The surface that this binder covers on Protein YceI is centred on the edge of a β-strand, where backbone groups are free to pair with another strand and small polar and hydrophobic side chains lie alongside. The binder is a 65-residue miniprotein with three strands and a helix. All structures and binding outcomes here are computed, not measured.

Target sequence: MKNRIISVSLLSSLLFVCSVQAKTVNYKLDESHTSVVISWNHLGFSNPTASIHQVDGVVKFDPKTKVVSLVDINIPTTSIDTGVSALNKEFGEADYFDTTHYPVAHFKSTQITMNGNQYDVYGNLTIKSITKPIILHAMLNKSGFQGMEKKNAVGFNATGVIKRSDFKIDKYVPYVSDEIKISISSEAYSE

Starting binder: MERLKGVVIRPEFDPEEKMANFKAYKRTPDGELEVVWAIVAAVEDREEFERRRREFLAEARRRYE

Structure prediction before any mutation:
């Protein structure tokens, strides 16, 4: 009968741990309200853009504290749209995204620093077979109940800068810029 | 729990999620606690958490001292 006292102590510890768990909520990206736009400089004359669609993923967010604990995003490079069919095909080729072999890029956060409504999102970006650390700078626009979807929602904007040569997508550098500006606007809903 | 110049720092290790949470709380005029700064970082184990805790606290001291 000596083992009964040990069992009670273990149960008390488990109950305490369970009571602490209820803060972070998984939010799923809304693909129809998530926009990823990249931009580069072309010969000094202009800054063309391309959009990437069907971006999905998870944001772990605590609506009380506004703390973000994870960003895990799939970026279908097969969806890239420059508005020019020939350029879209070119971006799918081996010297670019090689979309036949690598149809989806991936971003997963490793550290997130929150200061008010602003966030520095450190993470690993994988394009093709290459993974590099990057930083996204985000702003929380709104968190609250979305009456049309009848779900809790979070909305944010984010920006980043990468060098495409880091991913061996360096054809025409520097005449087509190495620097790529990333602009993100997104909504996500609680699951 | 550590106190620095009107903020309270609460380090927390989640071994199941392999996550370190470092939150800085400030009391609002209404008496509520608000998270004004935080770092959430992936950590492999408690040894890594304790290393990151020391780094975080050093940064917090620079920020709030």
């Amino acid at each position: 009968m000596k083992n009964r006292i040990i069992s009670v102590s273990l149960l008390s510890s488990l109950l305490f741990v369970c009571s602490v768990q209820a803060k972070t909520v998984n939010y799923k990206l809304d693909e129809s309200h998530t926009s990823v736009v990249i931009s580069w400089n072309h010969l000094g004359f202009s800054n063309p853009t391309a959009s990437i669609h069907q971006v999905d993923g998870v944001v772990k967010f605590d609506p009380k504290t506004k703390v973000v604990s994870l960003v895990d995003i799939n970026i279908p490079t097969t969806s890239i749209d420059t508005g020019v069919s020939a350029l879209n095909k070119e971006f799918g080729e081996a010297d670019y995204f090689d979309t036949t072999h690598y149809p989806v890029a991936h971003f997963k956060s490793t550290q997130i620093t929150m200061n008010g409504n602003q966030y520095d999102v450190y993470g690993n970006l994988t394009i093709k077979s290459i993974t590099k650390p990057i930083i996204l700078h985000a702003m929380l626009n709104k968190s609250g109940f979305q009456g049309m979807e009848k779900k809790n929602a979070v909305g944010f904007n984010a920006t980043g800068v990468i060098k495409r040569s880091d991913f061996k997508i360096d054809k025409y550098v520097p005449y087509v810029s190495d620097e790529i500006k990333i602009s993100i606007s997104s909504e996500a809903y609680s699951e | 729990m550590e106190r620095l110049k009107g903020v309270v720092i609460r380090p927390e290790f989640d071994p199941e999620e392999k996550m370190a949470n470092f939150k800085a709380y400030k009391r609002t005029p209404d008496g509520e606690l608000e998270v004004v700064w935080a770092i959430v970082a992936a950590v492999e184990d408690r040894e890594e958490f304790e290393r990151r805790r020391r780094e975080f606290l050093a940064e917090a001291r620079r920020r709030y001292e």

At the start, Val36, Ala38, Val40 and Ala42 in the binder's third strand form backbone hydrogen bonds with target Gly116, Met114, Ile112 and Thr110, respectively. From the helix, binder Arg52 hydrogen-bonds to target Gln111. Mutations are always in the binder, and each variant is built on the working design, the best one so far.

## Variant 1

Glu17Lys/Met19Leu/Ala38Leu/Ala42Met: predicted binding deteriorates sharply versus the starting design. No reliable bound arrangement emerges, so the new contacts are unknown. Ala38 originally rests against target Met114, and leucine may crowd the paired strands, though any of the four mutations could be responsible.

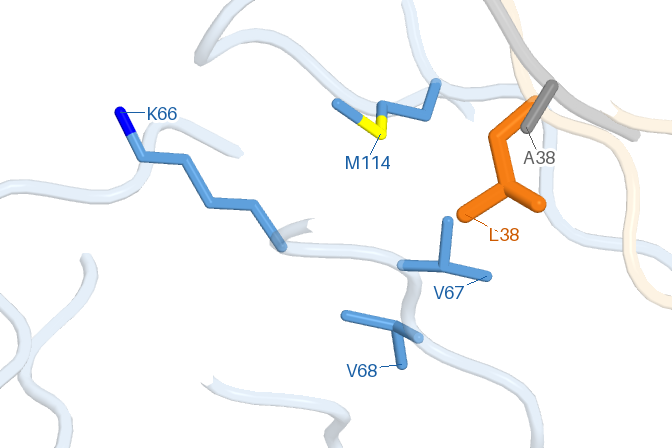
Ala38Leu is overlaid on the earlier pose, with the old side chain gray, the new one orange, and target Lys66, Val67, Val68 and Met114 blue. The close-ups each come from a single predicted structure, whose polar contacts are dashed; the text goes by what most predictions agree on, which may be fewer bonds.

## Variant 2

For Val35Lys/Ala38Gly/Ala41Leu/Ala42Pro, the prediction is greatly reduced binding. The binder cannot be placed with confidence. Proline lacks the backbone NH used in strand pairing, which may disrupt the link to target Thr110. Glycine and lysine also replace hydrophobic side chains that lay against target Met114.

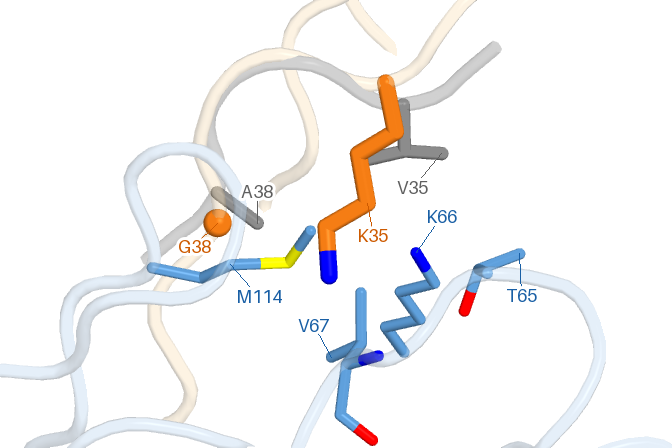
Val35Lys/Ala38Gly is overlaid on the earlier pose beside target Thr65, Val67 and Met114.

## Variant 3

Once Glu17Trp/Val40Asn/Arg52Thr/Arg63Gln is made, the binder is expected to grip the target far more loosely. Its position is uncertain. Val40 pairs with target Ile112 and leans on Ser69, and asparagine is both more polar and a poorer strand former. Threonine is probably too short to keep Arg52's bond to target Gln111.

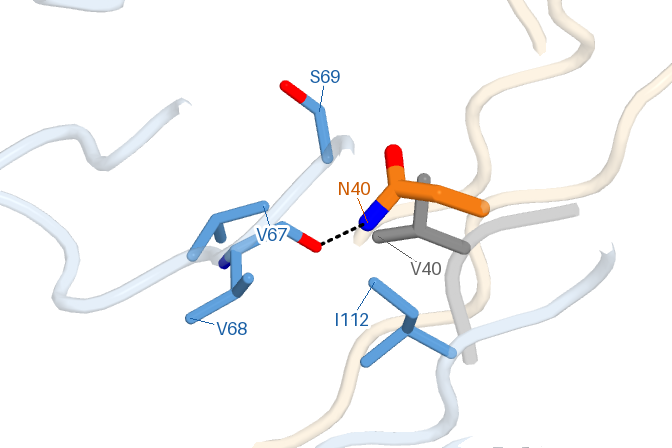
Val40Asn is shown with target Val67, Val68, Ser69 and Ile112.

## Variant 4

Relative to the working design, Val36Gln/Trp37Arg/Ala38Phe/Arg63Asn is predicted to bind far worse. Three consecutive residues of the pairing strand change, and no convincing complex results. Phenylalanine may not fit where Ala38 meets target Met114, while arginine replaces the ring that lay against target Asn115.

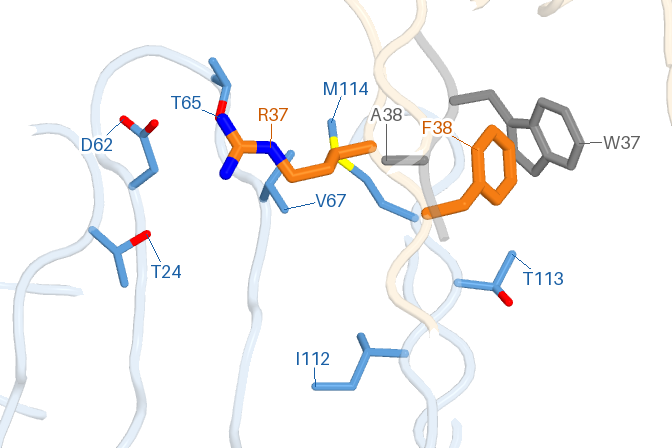
Trp37Arg/Ala38Phe is overlaid on the earlier pose near target Thr65, Val67, Thr113 and Met114.

## Variant 5

Met19Lys/Ala38Ser/Val40Ser/Ala41Leu: modelled binding falls steeply versus the working design. Both serines keep their backbone bonds, but Ser38 loses the packing against target Met114. Lys19, in the second strand, brings a like charge near target Lys60. The binder shifts, and Ala42 loses its bond to target Thr110. Repulsion and poorer packing may both contribute.

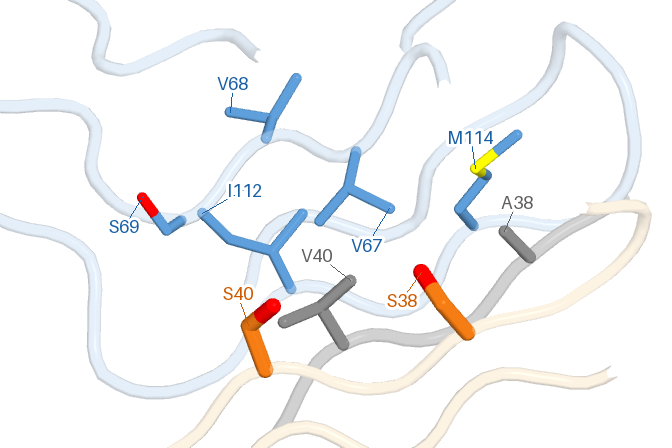
Ala38Ser/Val40Ser is shown with target Ser69, Ile112 and Met114.

## Variant 6

For Val8Ile/Arg10Val/Asn21Ser/Ala42Asp, the prediction is enhanced binding, and this becomes the working design. Asp42 keeps the backbone bond to target Thr110 and now also packs against it. In the first strand, Ile8 settles against target Phe16 and Val10 grazes it, where neither predecessor had a lasting contact. Ser21, in the second strand, has no stable partner. The binder shifts, and Trp37 leaves target Asn115. The added packing plausibly explains the gain, but no single mutation can be credited.

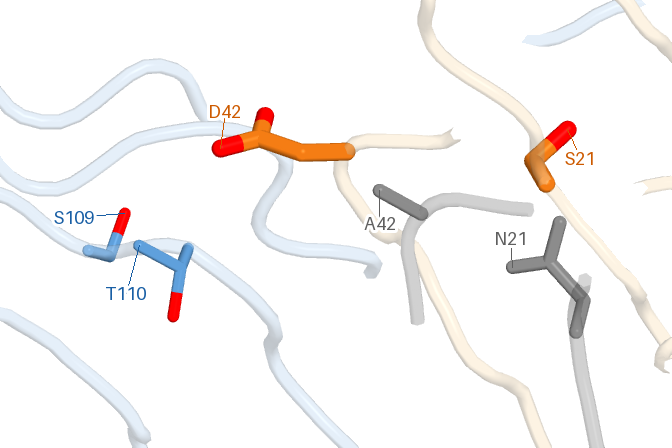
Asn21Ser/Ala42Asp is shown with target Ser109 and Thr110.

## Variant 7

Once Tyr25Arg/Ala38Asp/Ile39Asn/Val40Arg is made, the computed grip is far looser than the working design's. No dependable placement is found. Ala38, Ile39 and Val40 form a nonpolar run in the middle of the pairing strand, where charged or polar replacements would probably be costly to bury. The second strand also gives up Tyr25, which lay against target Val20.

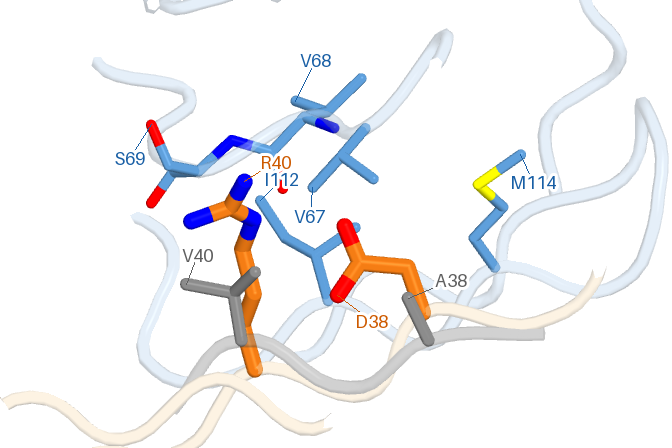
Ala38Asp/Val40Arg is overlaid on the earlier pose beside target Ser69, Ile112 and Met114.

## Variant 8

Relative to the working design, Glu12Lys/Tyr25His/Ala41Lys/Arg63Met is expected to bind much worse. The complex is too uncertain to show new contacts. Methionine cannot reproduce the hydrogen bond that Arg63, in the helix, now makes to target Asn115, and lysine may be too large where Ala41 meets target Gln111.

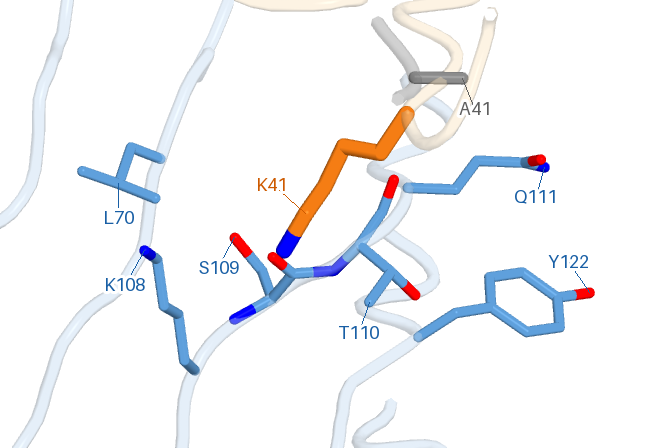
Ala41Lys is overlaid on the earlier pose near target Lys108, Thr110, Gln111 and Tyr122.

## Variant 9

Leu33Ile/Ile39Leu/Val40Ala/Arg52Lys: predicted binding deteriorates greatly versus the working design. Leu39, Ala40 and Lys52 all keep their predecessors' partners. Ile33 loses only a faint contact with target Val20, and binder Trp37 regains target Asn115. These contacts do not explain so large a drop. One possibility is that losing the β-branched residues at 39 and 40 makes the strand less stable.

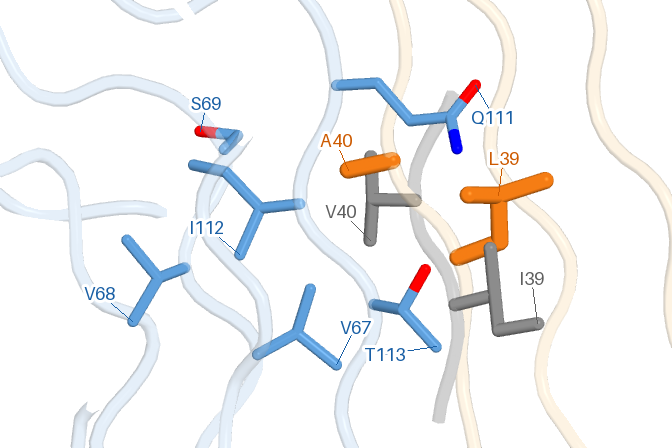
Ile39Leu/Val40Ala is shown with target Ser69, Gln111, Ile112 and Thr113.

## Variant 10

For Val10Lys/Glu12Thr/Val40Phe/Arg52Glu, the prediction is much weaker binding. Phe40 retains the contacts with target Ser69 and Ile112, but Glu52 no longer bonds to target Gln111, and positions 10 and 12 lose their light contact with target Phe16 and Val17. Elsewhere, binder Lys23 leaves target Val67 and binder Arg63 releases target Asn115. Strand pairing seems insufficient without these flanking contacts.

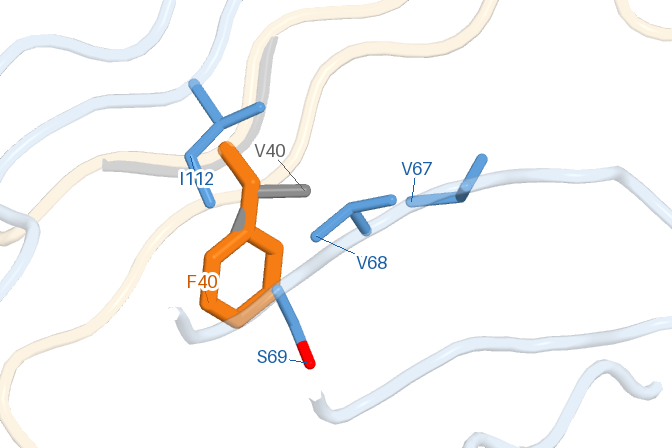
Val40Phe is shown with target Val67, Val68, Ser69 and Ile112.

## Variant 11

Once Ile8Gln/Tyr25Trp/Ala38Glu/Ile39Val is made, the binder is predicted to hold the target much more loosely. No trustworthy bound structure emerges. Glutamate would put charge and bulk beside target Met114, and glutamine would be a poorer partner than Ile8 for the ring of target Phe16.

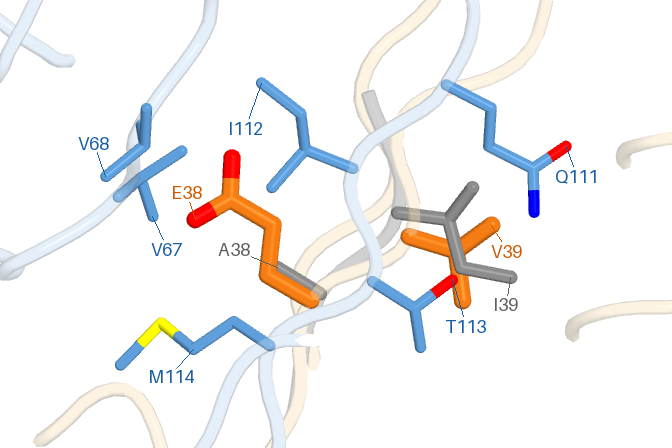
Ala38Glu/Ile39Val is overlaid on the earlier pose beside target Gln111, Thr113 and Met114.

## Variant 12

Relative to the working design, Val10Pro/Val35Leu/Arg52Tyr/Arg63Lys is modelled as binding far worse. Tyr52 and Lys63 merely brush target Gln111 and Asn115, where the arginines made hydrogen bonds. Leu35 keeps target Thr65 and Met114, but both it and binder Lys23 lose target Val67. Weakening both the polar and the hydrophobic flanks of the strand may account for the result.

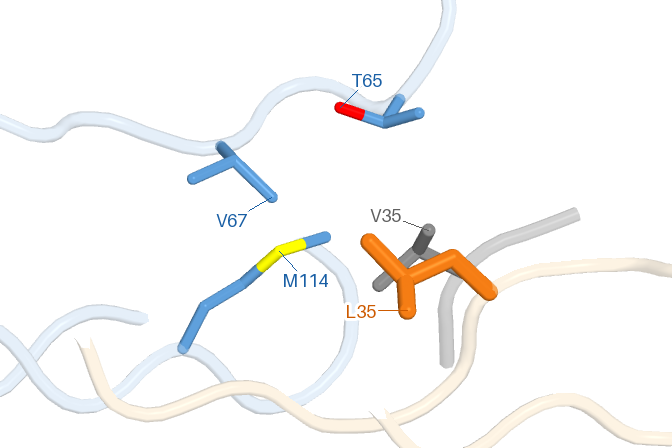
Val35Leu is shown with target Thr65, Val67 and Met114.

## Variant 13

Lys18Glu/Met19Ile/Trp37Tyr/Tyr64Leu: computed binding deteriorates versus the working design, though less severely than in the preceding variant. Tyr37 sits more firmly on target Thr113 than tryptophan did, but the binder shifts and its Ile39 loses that same partner, perhaps an unfavorable trade. Ile19 drops a marginal contact with target Ser69, while positions 18 and 64 have no lasting contact before or after.

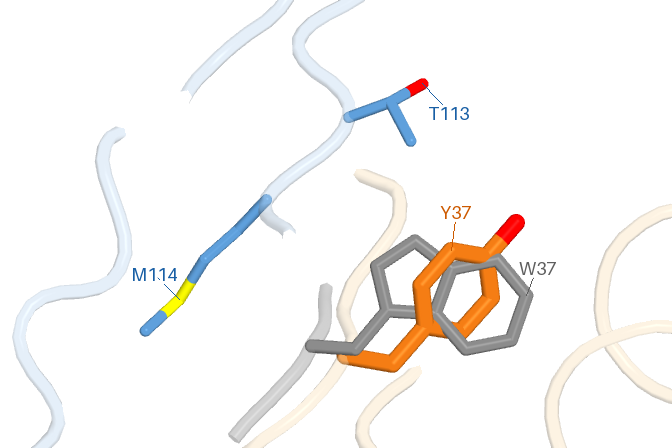
Trp37Tyr is shown beside target Thr113 and Met114, with the old binder overlaid on the new pose.

## Variant 14

For Met19Ile/Tyr25Met/Val40Arg/Arg52Lys, the prediction is a large loss of binding. The binder has no well-defined placement. As in variant 7, a long, charged arginine replaces the compact valine beside target Ser69, and the ring facing target Val20 is removed. Either change may matter, but neither is tested alone.

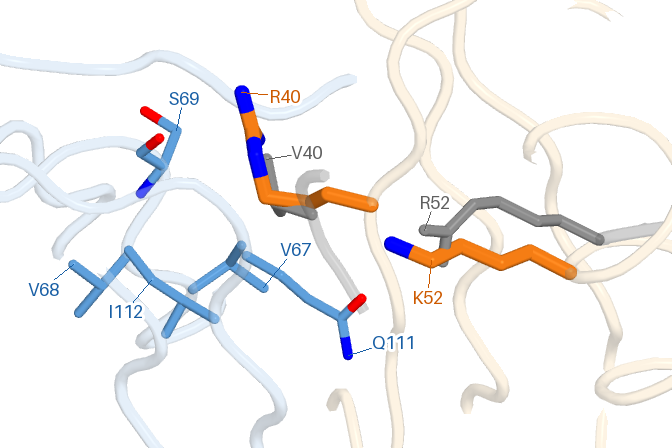
Val40Arg/Arg52Lys is overlaid on the earlier pose near target Ser69, Gln111 and Ile112.

## Variant 15

Once Arg3Phe/Pro11Ala/Arg46Glu/Leu57Ile is made, the binder is expected to grip the target more tightly, and these mutations are carried forward. None of the four original residues had a stable target contact. Now Ala11, in the first strand, forms a backbone hydrogen bond with target Ser7. The binder shifts, its Ile9 pairs with target Ser9, and its Glu12 lies against target Ile6.

In the helix, Glu46 meets target Ile5 and Ile57 lightly touches target Ser9 and Leu11, while Phe3 remains without a partner. Alanine restores the backbone NH that proline lacks, which plausibly opens the first strand to pairing, although its effect is not isolated.

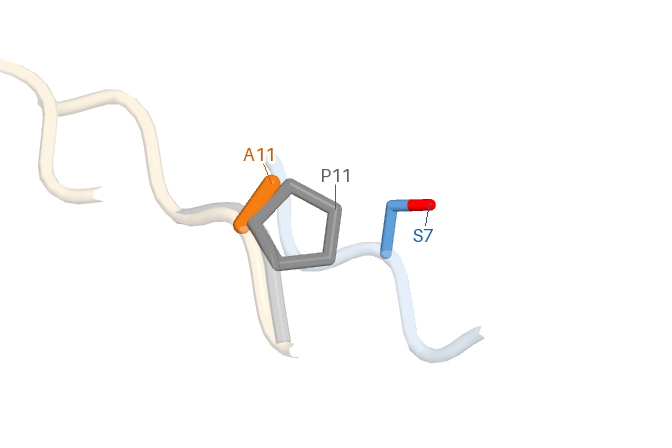
Pro11Ala is shown beside target Ser7, with the old binder overlaid on the new pose.

## The final design

The best design is variant 15, which includes the mutations of variant 6 and is predicted to bind far better than the start.

Final binder: MEFLKGVIIVAEFDPEEKMASFKAYKRTPDGELEVVWAIVADVEDEEEFERRRREFIAEARRRYE

In its confidently modelled interface, the third strand keeps its original pairing. Along and just before the first strand, binder Val7, Ile9, Ala11 and Phe13 pair with target Leu11, Ser9, Ser7 and Ile5. Binder Ile8 now rests on target Leu10, and binder Asp14 forms a salt bridge with target Arg4.

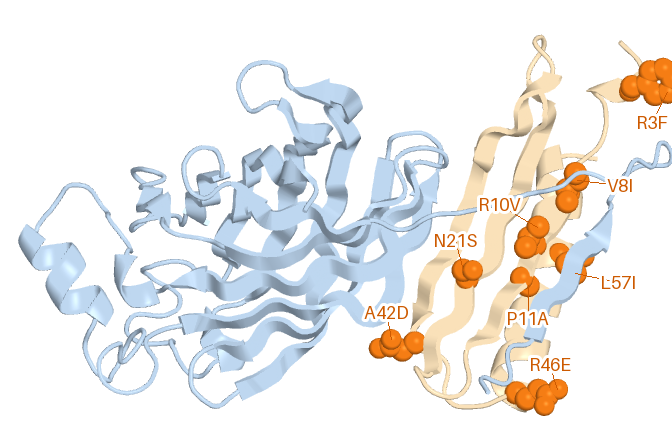
The final complex shows the target in pale blue and the binder in pale orange, with side chains that differ from the start as orange spheres.

## What the target wants

The predictions favor a binder that pairs backbone to backbone along two target segments, Thr110 to Gly116 and Ile5 to Leu11. Because mutations always come in groups, preferences at single positions are inferences.

On the binder's third strand, the favored pattern is a small nonpolar alanine at 38, β-branched hydrophobic residues at 35, 39 and 40, and alanine at 41, with aspartate accommodated at 42. On the first strand, it is hydrophobic side chains at 8, 9 and 13, a free backbone NH at 11, and an acid at 14. Arginines at 52 and 63 supply hydrogen bonds from the helix to target Gln111 and Asn115.

The predictions argue against proline at pairing positions, against charge, polarity or extra bulk at 38 and 40, and against a positive charge at 19, near target Lys60. Even conservative replacements around the third strand call for caution, since predicted binding can fall sharply while the contacts look almost unchanged.